Interviewer: What is the target, and where does the binder sit?

Designer: It is a peptide carrier protein from Streptomyces. The binder, a nanobody, is modelled against a patch of helices and neighbouring loops, including the target's C-terminal tail.

Interviewer: The target sequence is: MSVPASVPASVPSAGPAAAQHTEHSVESLSGWLADRIALYLKRSPAEIVPSVPLAEYGLDSVAALSLCGDIEEDFDLVLEPTVAWDYPTVDALAGHLVEELRALARDAR

The starting nanobody is: QLQLVESGGGLVQAGGSMRLSCAASRNLGNARMGWHRQAPGKQRELVAKIIFIITIYADSVKGRFTISRDNTKNTVYLQMNSLKVEDTAVYYCAAENLRSGETYWGQGTQVTVSS

Folding the sequences together gives this model.
């Protein structure tokens, strides 16, 4: 049985609903990431621009490992050790993580 | 260890609504949770899953059922609207743990939809 992704309580259920659902998920996860990053840097989340590479905020390797650990713990994920290098902005990382989470949601296991 | 306790089941007339709750004994964060159901003489089938805010539904319930999560209460909900006799089943809450490879199940709650 295959179940396409849907937005809870959303009126439309067709193709635009799936794209809207993904956009909301990426936006929400970007917010979660920005909040955690701001906490590590002791800055306001508003200072975290999603398109700016994380290294430009001075996120050192210890904080990056802590962030990856938080993601793995909170979302019950297993991340590749290169994930922060492969997806070096909040937007890129959030997009990647949403795809991982969608795959896990569909996993029959 | 981890315990899942369903509540909210019972008898309801066709066309009616019911909300099921699944309380977890510890904080599961945004991890994968779901609802399954088993009708008499049938195999257990997936109803809905949630991970973070991402949800999926079985075709038979899409548009009628909504899964949601309240992390402040360690609880996952299944809102069931426009209920049909075919929705009659024991509903089970499930938590899937990637690290252990195990699935934890609640005891189940009976939902009976009368015509």
């Amino acid at each position: 049985m295959s179940v396409p992704a849907s937005v809870p309580a959303s009126v439309p259920s067709a193709g635009p609903a799936a794209a809207q659902h993904t956009e909301h998920s990426v936006e929400s996860l970007s917010g979660w990431l920005a909040d955690r990053i701001a906490l590590y840097l002791k800055r306001s989340p508003a200072e975290i621009v999603p398109s700016v590479p994380l290294a430009e905020y001075g996120l050192d390797s210890v904080a990056a490992l802590s962030l990856c650990g938080d993601i793995e713990e909170d979302f019950d994920l297993v991340l590749e050790p290169t994930v922060a290098w492969d997806y070096p902005t909040v937007d890129a990382l959030a997009g990647h993580l949403v795809e991982e989470l969608r795959a896990l949601a569909r996993d029959a296991r | 260890q981890l315990q899942l306790v369903e509540s909210g089941g019972g008898l309801v007339q066709a066309g009616g609504s019911m909300r099921l709750s699944c309380a977890a004994s510890r904080n599961l964060g945004n991890a994968r949770m779901g609802w399954h159901r088993q009708a008499p003489g049938k195999q257990r089938e997936l109803v809905a899953k949630i991970i973070f805010i991402i949800t999926i539904y079985a075709d038979s319930v899409k548009g009628r059922f909504t899964i949601s999560r309240d992390n402040t209460k360690n609880t996952v909900y299944l809102q069931m609207n426009s209920l049909k006799v075919e929705d009659t089943a024991v509903y089970y809450c499930a938590a899937e743990n990637l690290r252990s490879g195990e699935t934890y199940w609640g005891q189940g709650t009976q939902v009976t939809v009368s015509s």

How should we read the results?

Designer: Structures and mutation effects alike come from computational predictions, not measurements. Numbering is sequential along each chain, with no antibody scheme, and mutations are always in the binder.

Interviewer: Round 1 is K49N, in CDR2. What happens?

Designer: K49 rests against target A105 and hydrogen-bonds to the backbone of target D107. With asparagine, predicted affinity is higher, and this becomes the parent sequence, the best so far, on which the next round builds. N49 bonds to the backbone of target A105, and the pose shifts, bringing binder A31 and N97 against target D76. The shorter side chain may let the nanobody settle better.

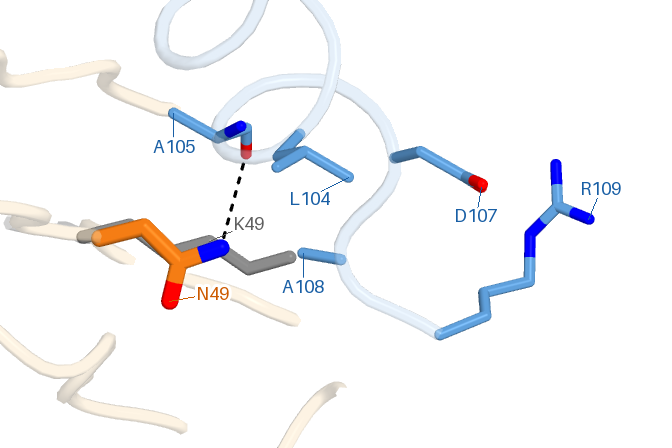
K49N, with the old side chain gray, the new one orange, and target residues including A105 and D107 blue. Here and below, any dashes link polar atoms that lie close in one sampled model; the text goes by what most predictions agree on, which may be fewer bonds.

Interviewer: And F52W in round 2?

Designer: F52, in CDR2, nestles among target S28, L29, F75 and L101. The mutation brings a predicted loss, so phenylalanine stays. Tryptophan reaches target S25 but gives up L101, and binder I53 loses touch with target H24. The bigger ring probably fits this largely hydrophobic patch less well.

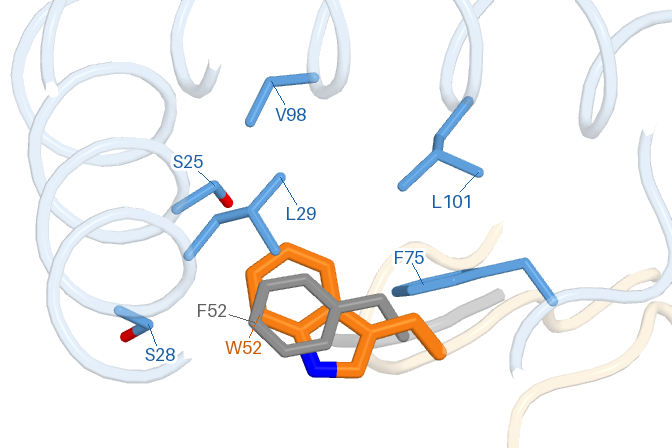
F52W among target S25, S28, L29, F75 and L101.

Interviewer: Round 3 combines F52I, I54L and I56P. What do those positions touch?

Designer: Besides the F52 patch, I54 meets target S25, V98, L101 and R102, while I56 lies on target A105 and R106. Predicted affinity is far lower, and nothing is kept. There is no reliable pose to inspect. Removing the ring, moving a branch or constraining CDR2 with proline could each contribute.

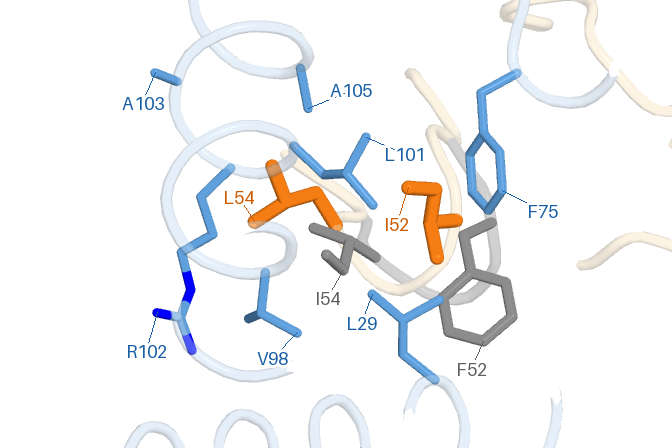
F52I and I54L laid onto the parent's pose, near target L29, F75, V98 and L101.

Interviewer: What about N97L in round 4?

Designer: N97, in CDR3, leans on target D76. Leucine gives a predicted gain and joins the parent sequence. It touches the same aspartate, while binder L98 and R99 rearrange their hydrogen bonds, with R99 gaining one to the backbone of target E72. The benefit may lie in how the loop sits, since position 97's own contact doesn't explain it.

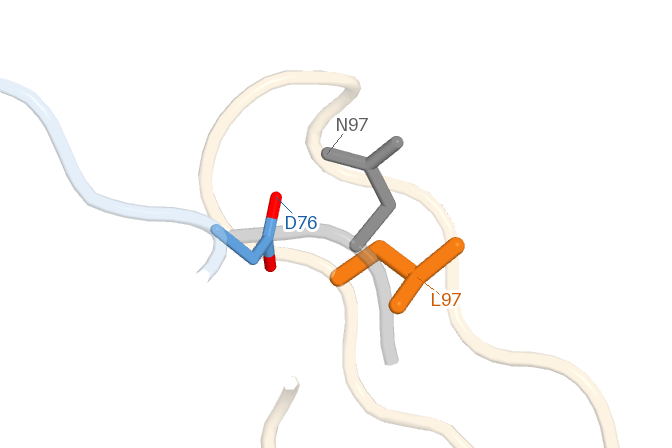
N97L beside target D76.

Interviewer: How does I54H fare in round 5?

Designer: I54 sits against target S25, V98, L101 and R102. The predicted loss is large, so isoleucine remains. The variant cannot be placed with confidence, but a polar ring plausibly suits the target's valine and leucine poorly.

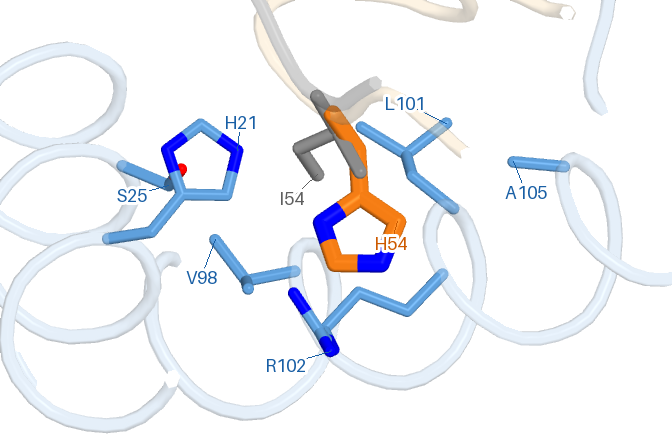
I54H laid onto the parent's pose, near target S25, V98, L101 and R102.

Interviewer: Round 6 brings A31M, I56N and E96N together. What follows?

Designer: Beforehand, A31 in CDR1 touches target D76, I56 touches target A105 and R106, and E96 in CDR3 touches target R109. Predicted affinity is higher, and all three carry forward. M31 makes a backbone-to-backbone hydrogen bond with target D74. N56 keeps its neighbours and adds a bond to the backbone of target A105, while N96 only grazes target D76. The new bonds may help, as may shedding a negative charge near an acidic stretch, but no single mutation can take the credit.

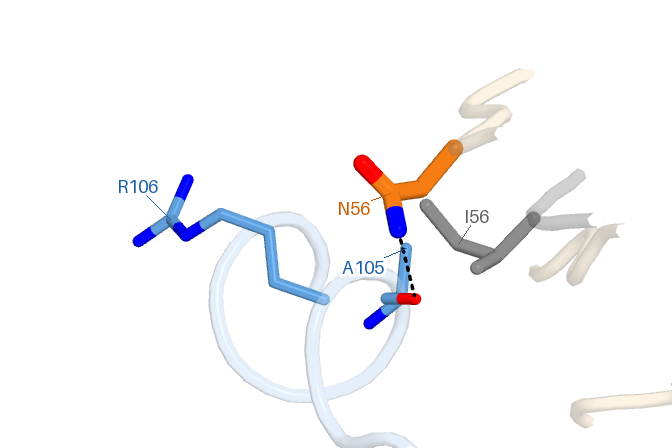
I56N beside target A105 and R106.

Interviewer: What does N56V do in round 7?

Designer: N56 lies against target A105 and R106, bonding to the former's backbone. Predicted affinity is about the same, and the parent sequence stands. Valine keeps both contacts without the hydrogen bond, which suggests that bond is dispensable.

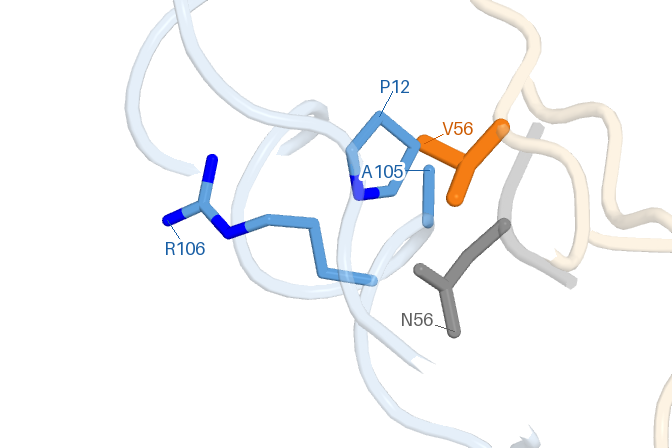
N56V with target P12, A105 and R106.

Interviewer: And round 8, L98S?

Designer: L98, in CDR3, contacts target D76 and L104, with a backbone hydrogen bond to D76. Serine leaves predicted affinity lower and is dropped. The bond survives, but the packing against both residues disappears, probably because serine is too short.

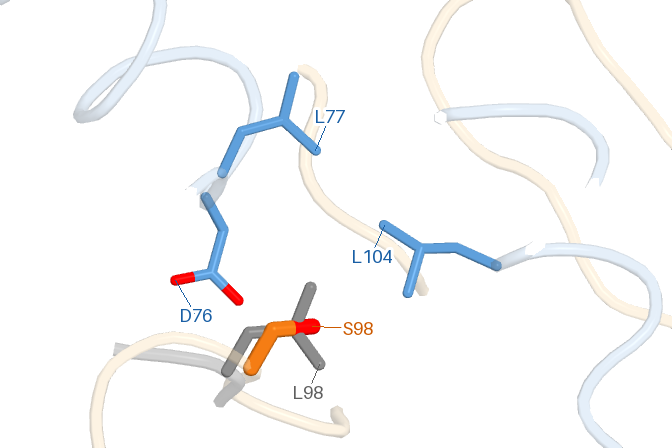
L98S near target D76, L77 and L104.

Interviewer: Round 9 has N49D, L97W and L98F. How does it turn out?

Designer: In the parent sequence, N49 bonds to the backbones of target A105 and D107, L97 brushes target D76, and L98 spans target D76 and L104. The result is a large predicted loss, and all three are discarded. With no dependable pose, the cause is uncertain. Aspartate cannot donate hydrogen bonds as asparagine's side chain does and may repel target D107, while two aromatic rings could crowd CDR3.

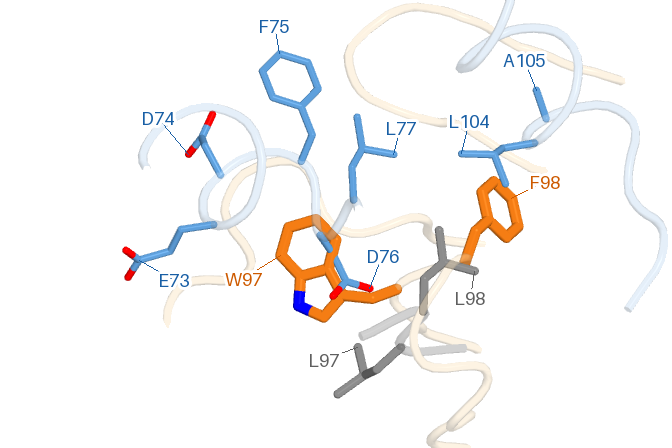
L97W and L98F laid onto the parent's pose, near target D76, L77 and L104.

Interviewer: What comes of M31D in round 10?

Designer: M31 pairs its backbone with that of target D74. Predicted affinity is much lower, so methionine stays. The new aspartate lies close to target D76, and binder positions 30 and 31 both lose their backbone pairing with target D74. Repulsion between like charges probably disturbs CDR1.

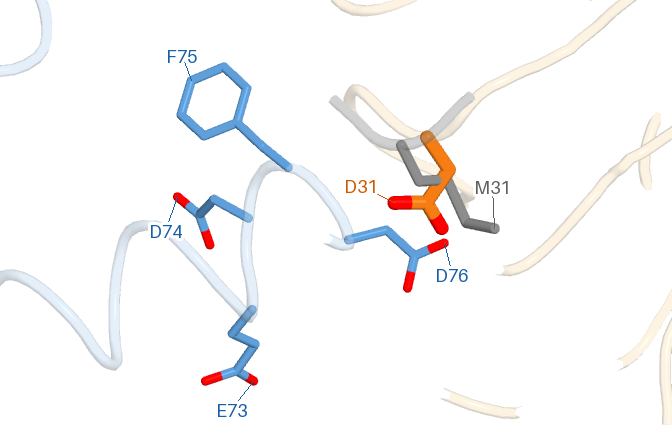
M31D facing target E73, D74, F75 and D76.

Interviewer: And L97F in round 11?

Designer: L97 makes only glancing contact with target D76. There is no clear predicted gain or loss, and leucine is retained. The ring rests more fully on that aspartate, while binder R99 trades its bond to target E72 for contact with target V78. These changes may offset each other.

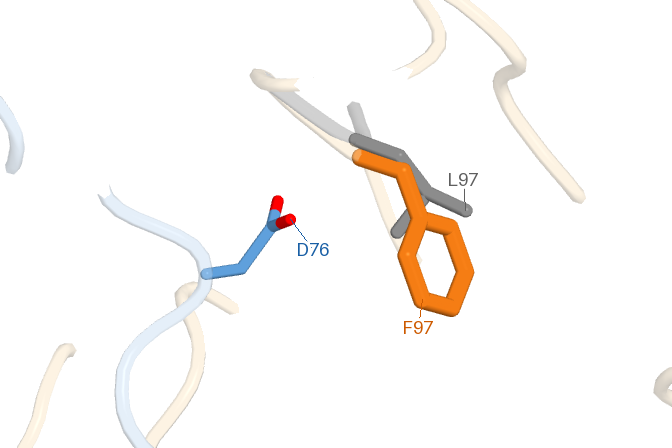
L97F beside target D76.

Interviewer: Round 12 is N56M. What happens?

Designer: N56 again starts on target A105 and R106, with its hydrogen bond. Predicted affinity holds roughly level, so the parent sequence is unchanged. Methionine touches both residues, which seems sufficient even though that bond and the one from binder R99 to target E72 are gone.

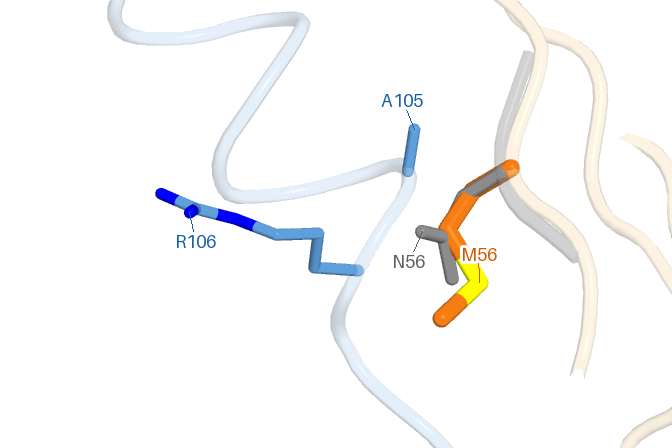
N56M against target A105 and R106.

Interviewer: What about L98Q in round 13?

Designer: Leucine bridges target D76 and L104. With glutamine, predicted affinity is essentially unchanged, and leucine stays. Q98 preserves both contacts and the backbone bond. Set beside serine, this suggests that reach matters more here than hydrophobicity.

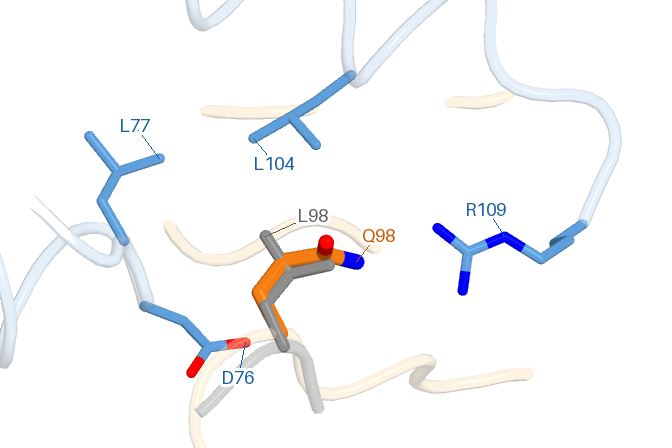
L98Q near target D76, L77, L104 and R109.

Interviewer: And N56Y in round 14?

Designer: The asparagine contacts target R106 and bonds to target A105. Tyrosine makes little difference to predicted affinity and isn't adopted. It lies on the same pair without the bond, so the position appears to have room for varied shapes.

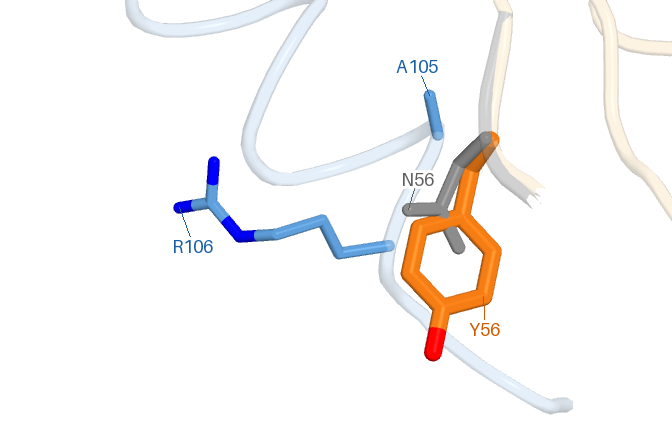
N56Y beside target A105 and R106.

Interviewer: Round 15 combines N30A, L98H and R99N. How does that go?

Designer: N30, in CDR1, hydrogen-bonds to target D74 and touches F75. L98 meets target D76 and L104, and R99, in CDR3, bonds to target E72 and D76 and touches L77. Predicted affinity is far lower, and the set is rejected. The pose shifts, leaving A30 with only target F75, while H98 and N99 scarcely reach the target. Binder M31 loses its bond to target D74, and binder I51 and F52 lose target L101. Weakening two loops at once may unseat the third, though the mutations' effects can't be separated.

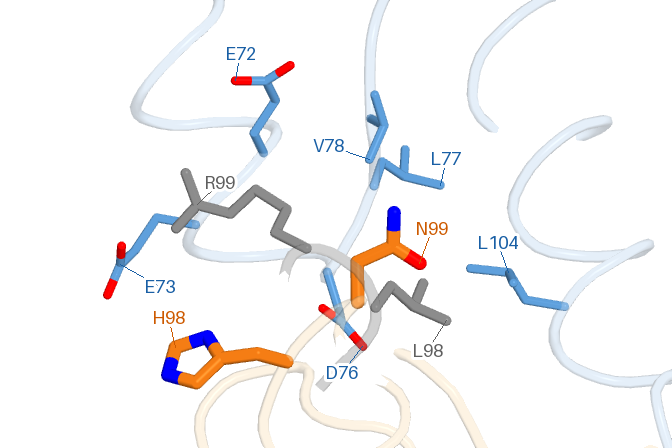
L98H and R99N near target E72, E73, D76 and V78.

Interviewer: What does L98R do in round 16?

Designer: L98 starts against target D76 and L104. Predicted affinity is similar, so the parent sequence stays. Arginine keeps the backbone bond and still reaches target L104, consistent with length being what counts. Its positive charge brings no evident benefit.

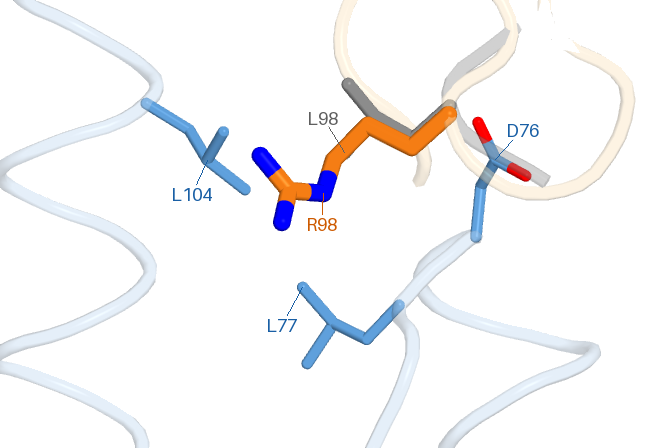
L98R with target D76, L77 and L104.

Interviewer: Which design is best overall?

Designer: The one from round 6, carrying A31M, K49N, I56N, E96N and N97L. Its predicted affinity is far higher than the starting design's, and its interface is modelled with confidence.

Its sequence is: QLQLVESGGGLVQAGGSMRLSCAASRNLGNMRMGWHRQAPGKQRELVANIIFIITNYADSVKGRFTISRDNTKNTVYLQMNSLKVEDTAVYYCAANLLRSGETYWGQGTQVTVSS

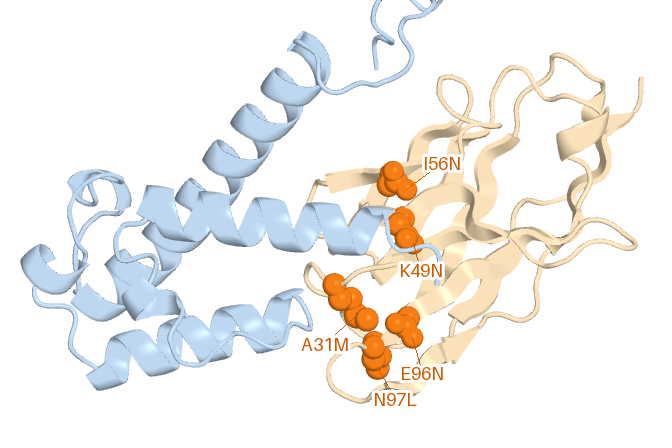
The final complex, with the target pale blue, the binder pale orange, and side chains that differ from the start as orange spheres.

Interviewer: So what does this target want from a binder?

Designer: The predictions favor a hydrophobic CDR2 core, with I51, F52 and I54 gathered around target L101. On one side, binder N30, M31, L98 and R99 hydrogen-bond along the target's acidic stretch from E72 to D76. On the other, binder R32 forms a salt bridge with target D107, and asparagine at binder position 49 suits the nearby target backbone better than lysine.

They also favor a side chain at binder position 98 long enough to reach target L104, such as leucine, glutamine or arginine. Leucine or phenylalanine serves at 97, and 56 accepts asparagine, valine, methionine or tyrosine. They disfavor tryptophan at 52, histidine at 54, serine at 98 and a negatively charged aspartate at 31, next to target D76.